Interviewer: The target is a DUF5123 domain-containing protein from a Planctomycetota bacterium.

Target sequence: MLNCTFNGNSAGQVGGAVFCYVDSDPTIINCAFIGNSVSDSGGAIYCYRSSPTLTNCTFSGNTASNGGGVFSGYSSHVTFNNCILWNNTASYGYEIYTYVSSTSCTLNYCCVDNSTGAYAGSGTVDDSNNCIHSDPQFVDAANGDYHLKSSSPCIDAGDNGLVPGDIMTDLDGNPRIVNGTVDIGAYERQ

Starting minibinder: MIAVYFFPKNVEIRIDRNGREAIVYDFRRKGIGLIVRADRMVFDPETRELTTENPTPTMYDRR

The two are predicted to dock like this:
Amino acid sequence: MLNCTFNGNSAGQVGGAVFCYVDSDPTIINCAFIGNSVSDSGGAIYCYRSSPTLTNCTFSGNTASNGGGVFSGYSSHVTFNNCILWNNTASYGYEIYTYVSSTSCTLNYCCVDNSTGAYAGSGTVDDSNNCIHSDPQFVDAANGDYHLKSSSPCIDAGDNGLVPGDIMTDLDGNPRIVNGTVDIGAYERQ
Amino acid sequence: MIAVYFFPKNVEIRIDRNGREAIVYDFRRKGIGLIVRADRMVFDPETRELTTENPTPTMYDRR
Repeated sequence: MLNCTFNGNSAGQVGGAVFCYVDSDPTIINCAFIGNSVSDSGGAIYCYRSSPTLTNCTFSGNTASNGGGVFSGYSSHVTFNNCILWNNTASYGYEIYTYVSSTSCTLNYCCVDNSTGAYAGSGTVDDSNNCIHSDPQFVDAANGDYHLKSSSPCIDAGDNGLVPGDIMTDLDGNPRIVNGTVDIGAYERQ
Repeated sequence: MIAVYFFPKNVEIRIDRNGREAIVYDFRRKGIGLIVRADRMVFDPETRELTTENPTPTMYDRR
């Protein structure tokens, strides 16, 4: 999946924008997941024993009871590369929920809220690899503009080695890498 | 509201004639793993993506 925007989606109980069924293991690149909601789990993404790799994605304003951004469960091993997870909402794990102890999420070069309540469940969320935990500074999130302000800590903070070699553009169709180092998130500041 | 479901090669997707219900058969478990009801749906067999409008998934016990 490449260059998709999921805005304001509402599903029944799980997976407001995306549901990854057992062993599907999709690659998801340059996608924005904005304002999606479900009544139970995975406001944007629900993983059911599936290990997607997400690269240069933005998750904001998504809502669930468990995993406002992403629900990872049943021995899923989700990898986030150069992603923003910020200002999502849930009762448990407003950014990420991990269901059962064999479940993991690994974040590499991400901008993610790791405050109390951001991560929940019995699995592991490993954000030790070059993550930042400050406000990504969206231009105007209230009006749906999830581009980065010039002051954003996400600018030039990603890892070029995590961007697949055939990905030349960001979600807008502009150059994916500007000023030598990729930005964190779906949009590259130009 | 558009939602996308990803499926591996080892499941079969059967969509009813009205395009409102997909039954997911999990060949490894020899049973139904998932039923998706929606207002509209389309399955792409090359990408293995089920694109749906206003879906409700129901997960089933594995056999």

Designer: All structures and binding effects here are computed estimates, untested by experiment.

Interviewer: Round one changes the binder's G to Y at position 33 and R to Q at 62. What happens?

Designer: The pair scores below the starting design. Y33 only grazes target Y21, as glycine did, and neither residue at 62 holds a contact, so the contacts don't explain the loss.

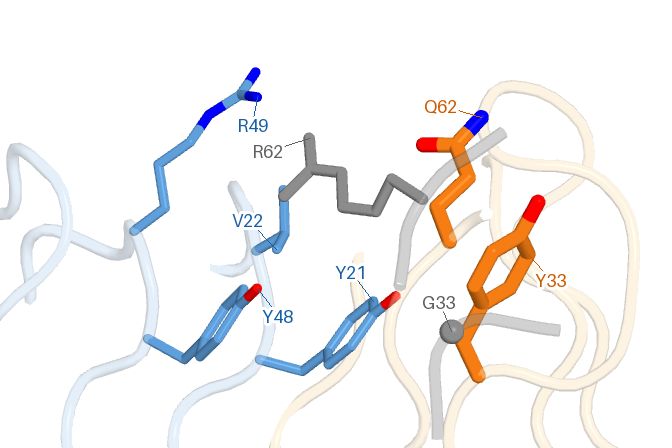
G to Y at 33 and R to Q at 62 near target Y21 and Y48, with old side chains gray, new ones orange and target residues blue. Dashes in these pictures mark polar contacts in a single prediction; only those that persist from model to model count as bonds in the text.

Interviewer: What about A to L at position 3 with F to R at 6?

Designer: A large predicted loss, with no reliable binding mode. Binder A3 rested on target A17, while binder F6, in the first strand, sat against target M1, V18, C20 and P26. A charge probably suits that nonpolar patch poorly, though leucine may contribute.

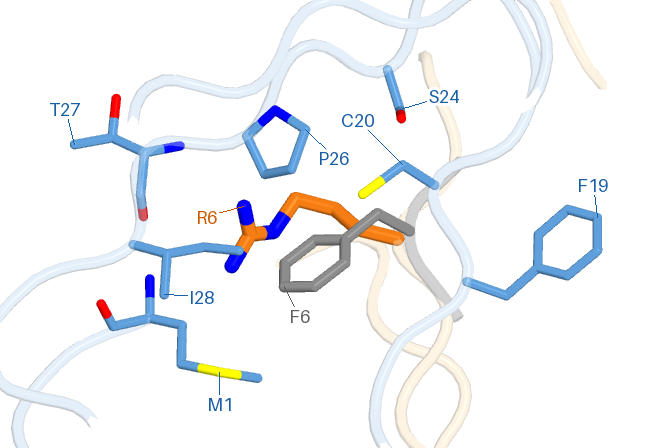
F to R at 6, overlaid on the earlier pose near target M1, C20 and P26.

Interviewer: And F to T at position 6 with F to L at 7?

Designer: This falls far below the baseline and cannot be placed confidently. Threonine may be too small and polar to fill the same patch, but the binder also gives up the F7 ring that lay against target Y21.

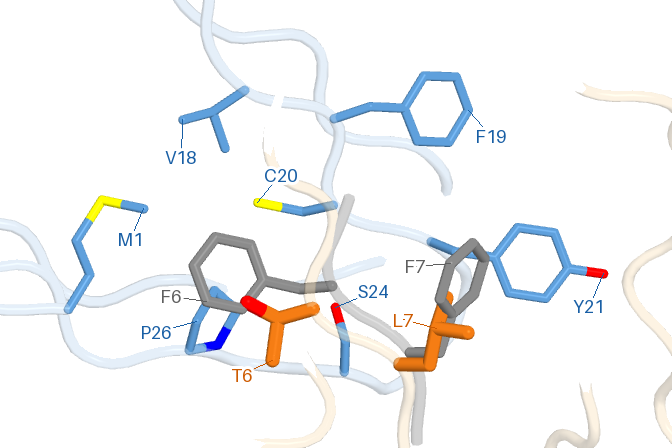
F to T at 6 and F to L at 7, overlaid on the earlier pose near target V18, C20 and Y21.

Interviewer: Y to E at position 5?

Designer: The modelled interaction gets much weaker, and the pose becomes uncertain. Binder Y5 lay against target F19, and a charged carboxylate is probably a poor substitute for that broad ring.

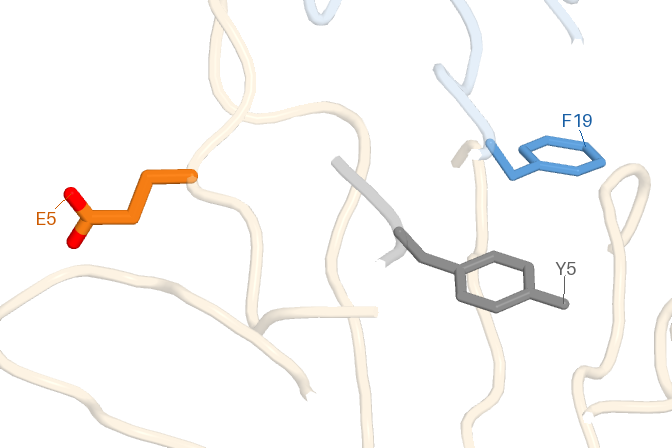
Y to E at 5, overlaid on the earlier pose beside target F19.

Interviewer: Next come F to L at position 7 and P to Q at 57.

Designer: Together they outperform the baseline in silico and are kept. Binder L7 preserves the contact with target Y21. Where proline only brushed target V14, Q57 hydrogen-bonds to its backbone and touches both V14 and F19. Since leucine is tolerated here, T6 looks the likelier cause of the earlier loss.

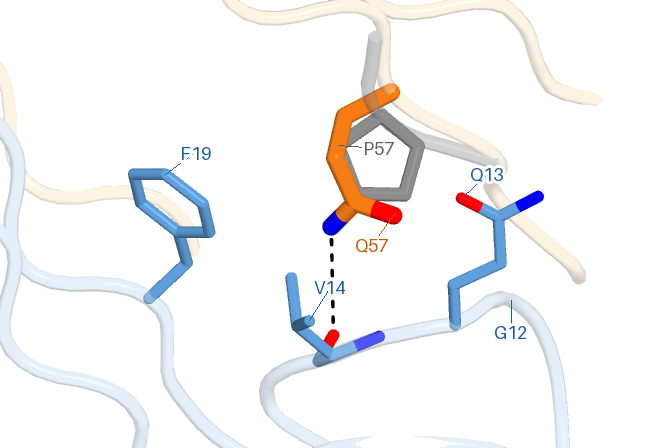
P to Q at 57 near target V14 and F19.

Interviewer: How does R to F at position 62 fare?

Designer: It is expected to hurt. The loop arginine skimmed target Y48 and Y74, while phenylalanine finds no lasting partner. Binder D26 also loses its hydrogen bond to target Y21, and the salt bridge to target D23 passes from R28 to R29, so the effect may be indirect.

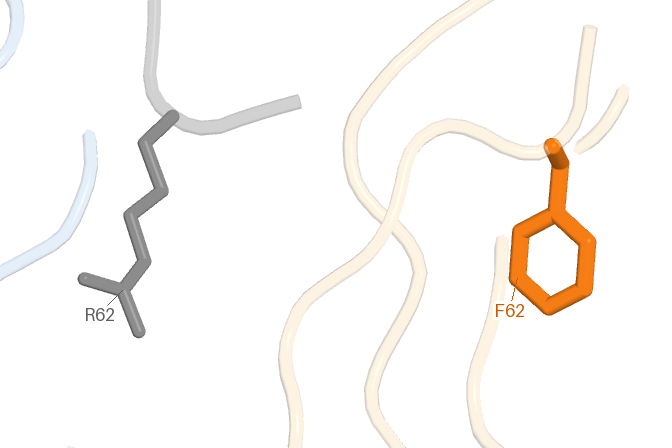
R to F at 62, with the old binder overlaid on the new pose.

Interviewer: L to D at position 34 with D to H at 61?

Designer: They badly underperform in silico, leaving no trustworthy pose. Binder L34 covered target Y21, and D61 made a backbone hydrogen bond to target Y48. Putting a charge by the Y21 ring is a plausible cause, but the replacements aren't separated.

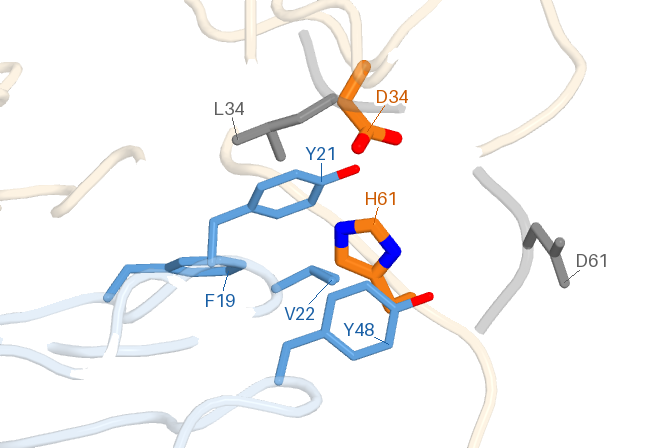
L to D at 34 and D to H at 61, overlaid on the earlier pose near target Y21 and Y48.

Interviewer: What does L to H at position 7 do?

Designer: It brings a steep predicted loss, and the placement is unresolved. Phenylalanine and leucine both settle against target Y21, so this position seems to need a hydrophobic side chain more than a ring.

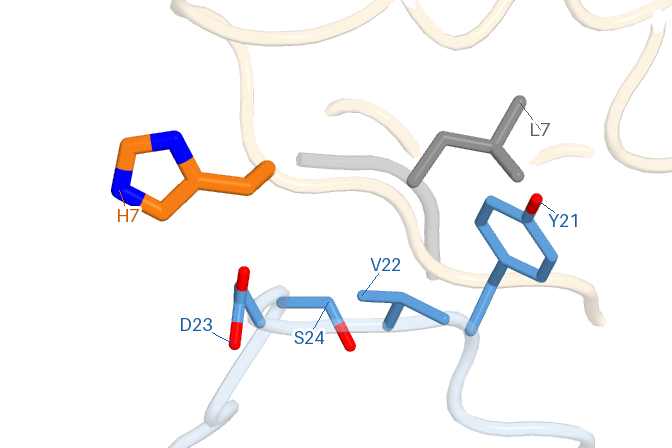
L to H at 7, overlaid on the earlier pose near target Y21 and D23.

Interviewer: Now V to W at position 4 and D to V at 61.

Designer: That scores far below the baseline. Like valine, binder W4 touches target M1 and F6 and pairs its backbone with A17 and F19. However, V61 loses the bond to target Y48, and binder A3 and L34 lose their packing. Either the bulky ring or the lost bond could be responsible.

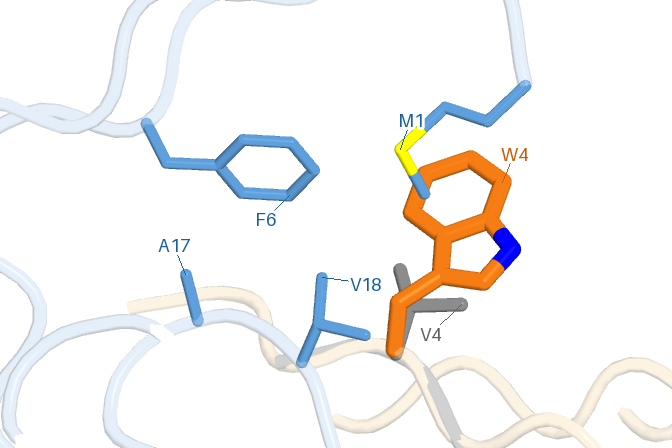
V to W at 4 near target M1, F6 and A17.

Interviewer: E to D at position 49 with R to K at 63?

Designer: The modelled interaction weakens. Binder E49 only grazed target M1, D49 holds no contact, and position 63 has none either way. Binder D26 and L34 lose their contacts with target Y21, though it is unclear why such conservative replacements would cause that.

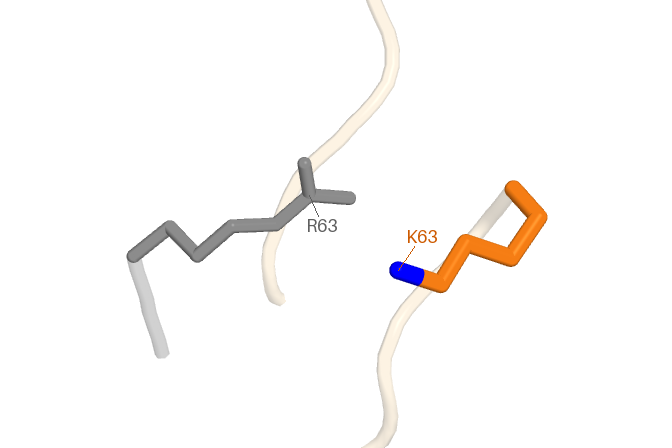
R to K at 63, with the old binder overlaid on the new pose.

Interviewer: P to I at position 55 and M to L at 59?

Designer: A predicted gain, making this the new baseline. Locally, contacts are lost: binder 55 gives up its backbone bond to target G12, L59 leaves target F19, Y46 and Y48, and Q57 releases V14. Meanwhile binder T58 meets target F19, R29 hydrogen-bonds to Y48, and D26 packs against Y21. That rearrangement may account for the gain.

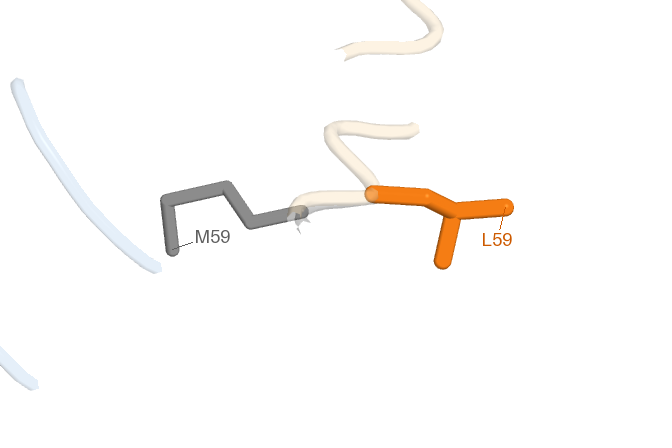
M to L at 59, with the old binder overlaid on the new pose.

Interviewer: What about G to Q at position 33?

Designer: It underperforms in silico. Glutamine leans on target Y21 more than glycine did, and binder T58 and Y60 gain bonds to target Q13, but binder L7 loses Y21 and P8 loses D23. A side chain here may disturb the first strand's fit.

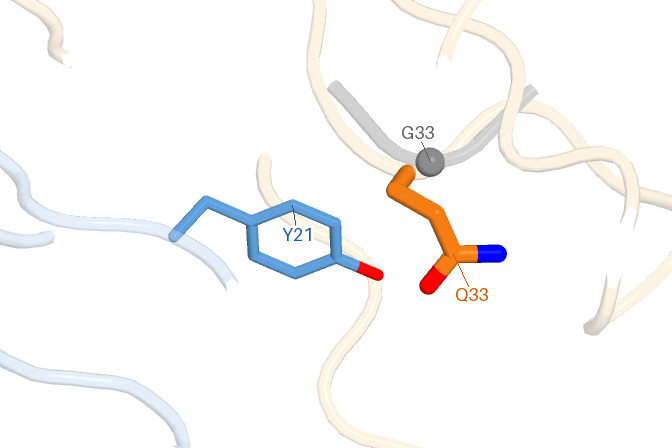
G to Q at 33 beside target Y21, with the old binder overlaid on the new pose.

Interviewer: D to G at position 26 with T to Q at 58?

Designer: The prediction is essentially unchanged, so the baseline stays. Binder G26 gives up the hydrogen bond and packing with target Y21. Q58 trades target F19 for contact with G12 and hydrogen bonds to the Q13 and V14 backbone. These effects may cancel.

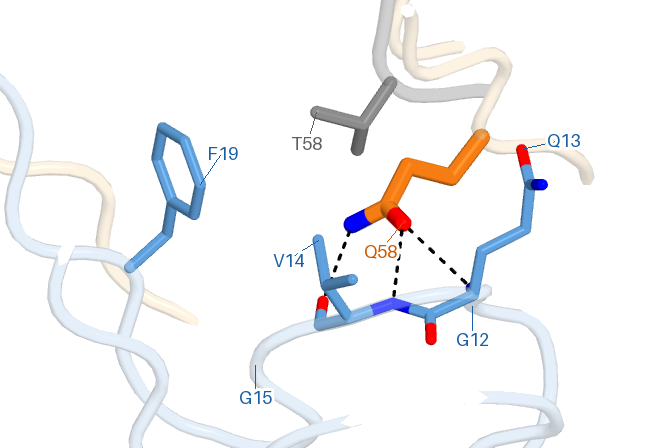
T to Q at 58 near target G12, Q13, V14 and F19.

Interviewer: Then V to F at position 4 and R to H at 28.

Designer: They are expected to hurt severely, and no dependable pose emerges. Histidine, mostly uncharged, is unlikely to replace binder R28's salt bridge to target D23. Both aromatic residues tried at 4 accompany large losses, hinting at limited room by target M1 and F6, but neither is tested alone.

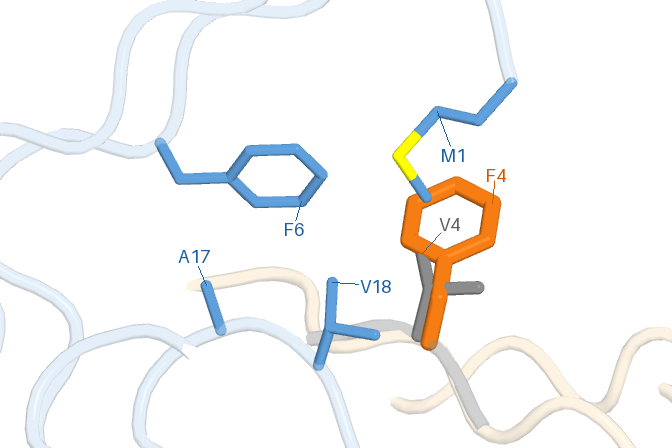
V to F at 4 near target M1, F6 and A17.

Interviewer: M to S at position 1?

Designer: This scores above the baseline and carries forward. The binder's terminal methionine lay against target G8 and N9. Serine keeps N9 and hydrogen-bonds to the S10 backbone, suggesting that a small polar residue suits this loop. Binder T58 also gains contact with target V14.

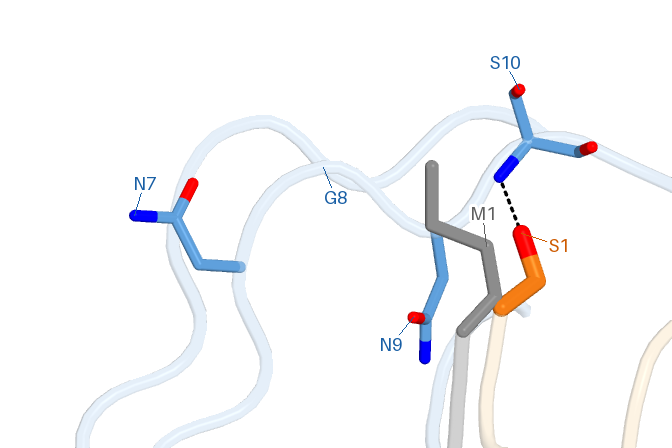
M to S at 1 near target G8, N9 and S10.

Interviewer: I to H at position 2 with A to P at 3?

Designer: The modelled interaction gets stronger, and both are kept. Binder H2 loses isoleucine's backbone bond to target N9, but P3 touches N9 and G16 as well as A17. Binder S1 now bonds to the target's T5 backbone and rests on its F6. Proline's rigid ring may help position the terminus, though its share isn't isolated.

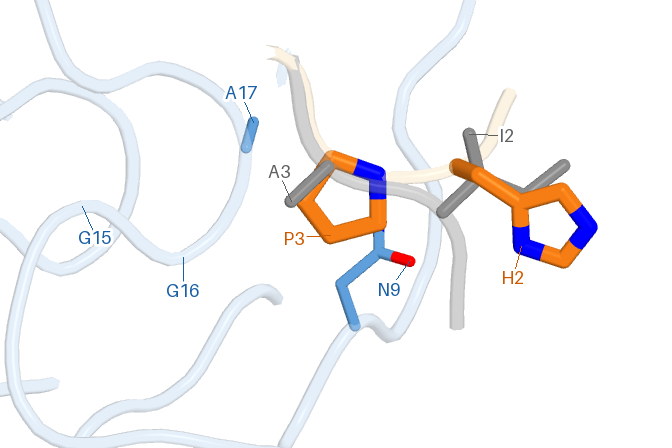
I to H at 2 and A to P at 3 near target N9, G16 and A17.

Interviewer: And S to M at position 1 with P to A at 3?

Designer: Reverting these gives a predicted loss. Binder M1 lacks the bonds to target T5, and A3 retains only A17. H2 regains the N9 bond, but apparently cannot compensate, which supports serine and proline as a pair.

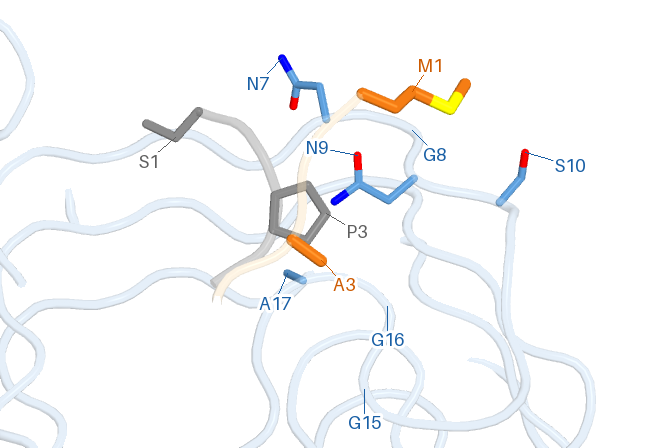
S to M at 1 and P to A at 3 near target N9 and A17, with the old binder overlaid on the new pose.

Interviewer: Y to H at position 5 and F to Y at 6?

Designer: The pair scores far below the baseline, with no convincing placement. Binder H5 offers target F19 a smaller, more polar ring, while Y6 brings a hydroxyl to the nonpolar patch around target V18 and P26. Either could be costly.

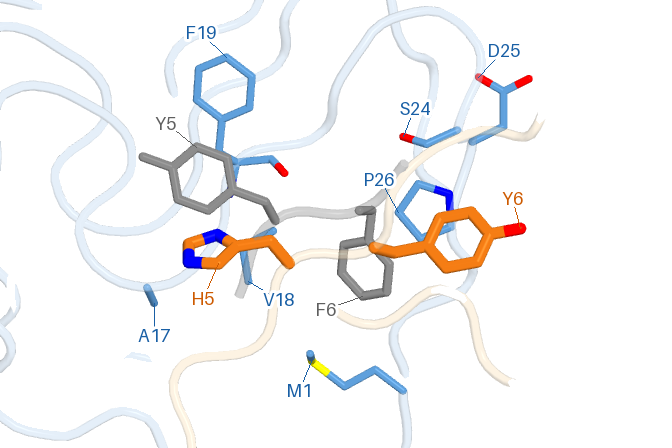
Y to H at 5 and F to Y at 6, overlaid on the earlier pose near target V18, F19 and P26.

Interviewer: Which design comes out best overall?

Designer: The one carrying S1, H2, P3, L7, I55, Q57 and L59. It far outperforms the start in silico, with a confidently modelled interface.

Its sequence is: SHPVYFLPKNVEIRIDRNGREAIVYDFRRKGIGLIVRADRMVFDPETRELTTENITQTLYDRR

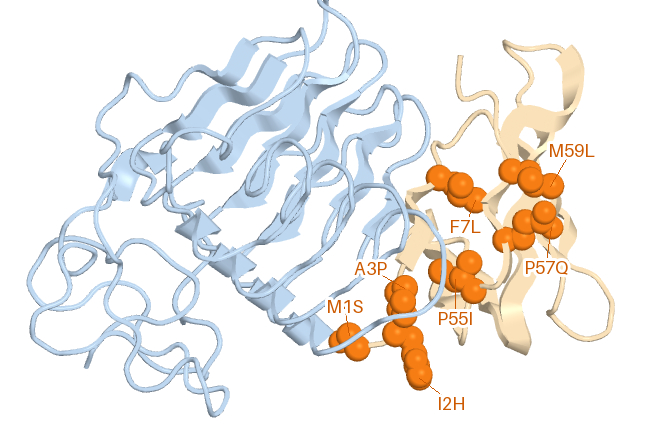
The final complex, with the target pale blue, the binder pale orange and changed side chains as orange spheres.

Interviewer: So what does this target want from a binder?

Designer: The predictions favor a strand whose positions 4 and 6 pair their backbone with target A17, F19 and Y21. That strand does best with compact valine at 4, tyrosine at 5 against target F19, phenylalanine at 6 in the nonpolar patch, and leucine or phenylalanine at 7 against target Y21. Ahead of it, serine at 1 and proline at 3 suit the region around target N9.

In the best model, binder L34 and D26 also meet target Y21, while R28 and R62 form salt bridges with target D23 and D40. Binder T58 and Y60 cover target F19, and D61's backbone bonds to Y48.

The predictions argue against charged or more polar replacements at binder positions 5 to 7 and, less certainly, against bulk at 4 or 33 and charge at 34.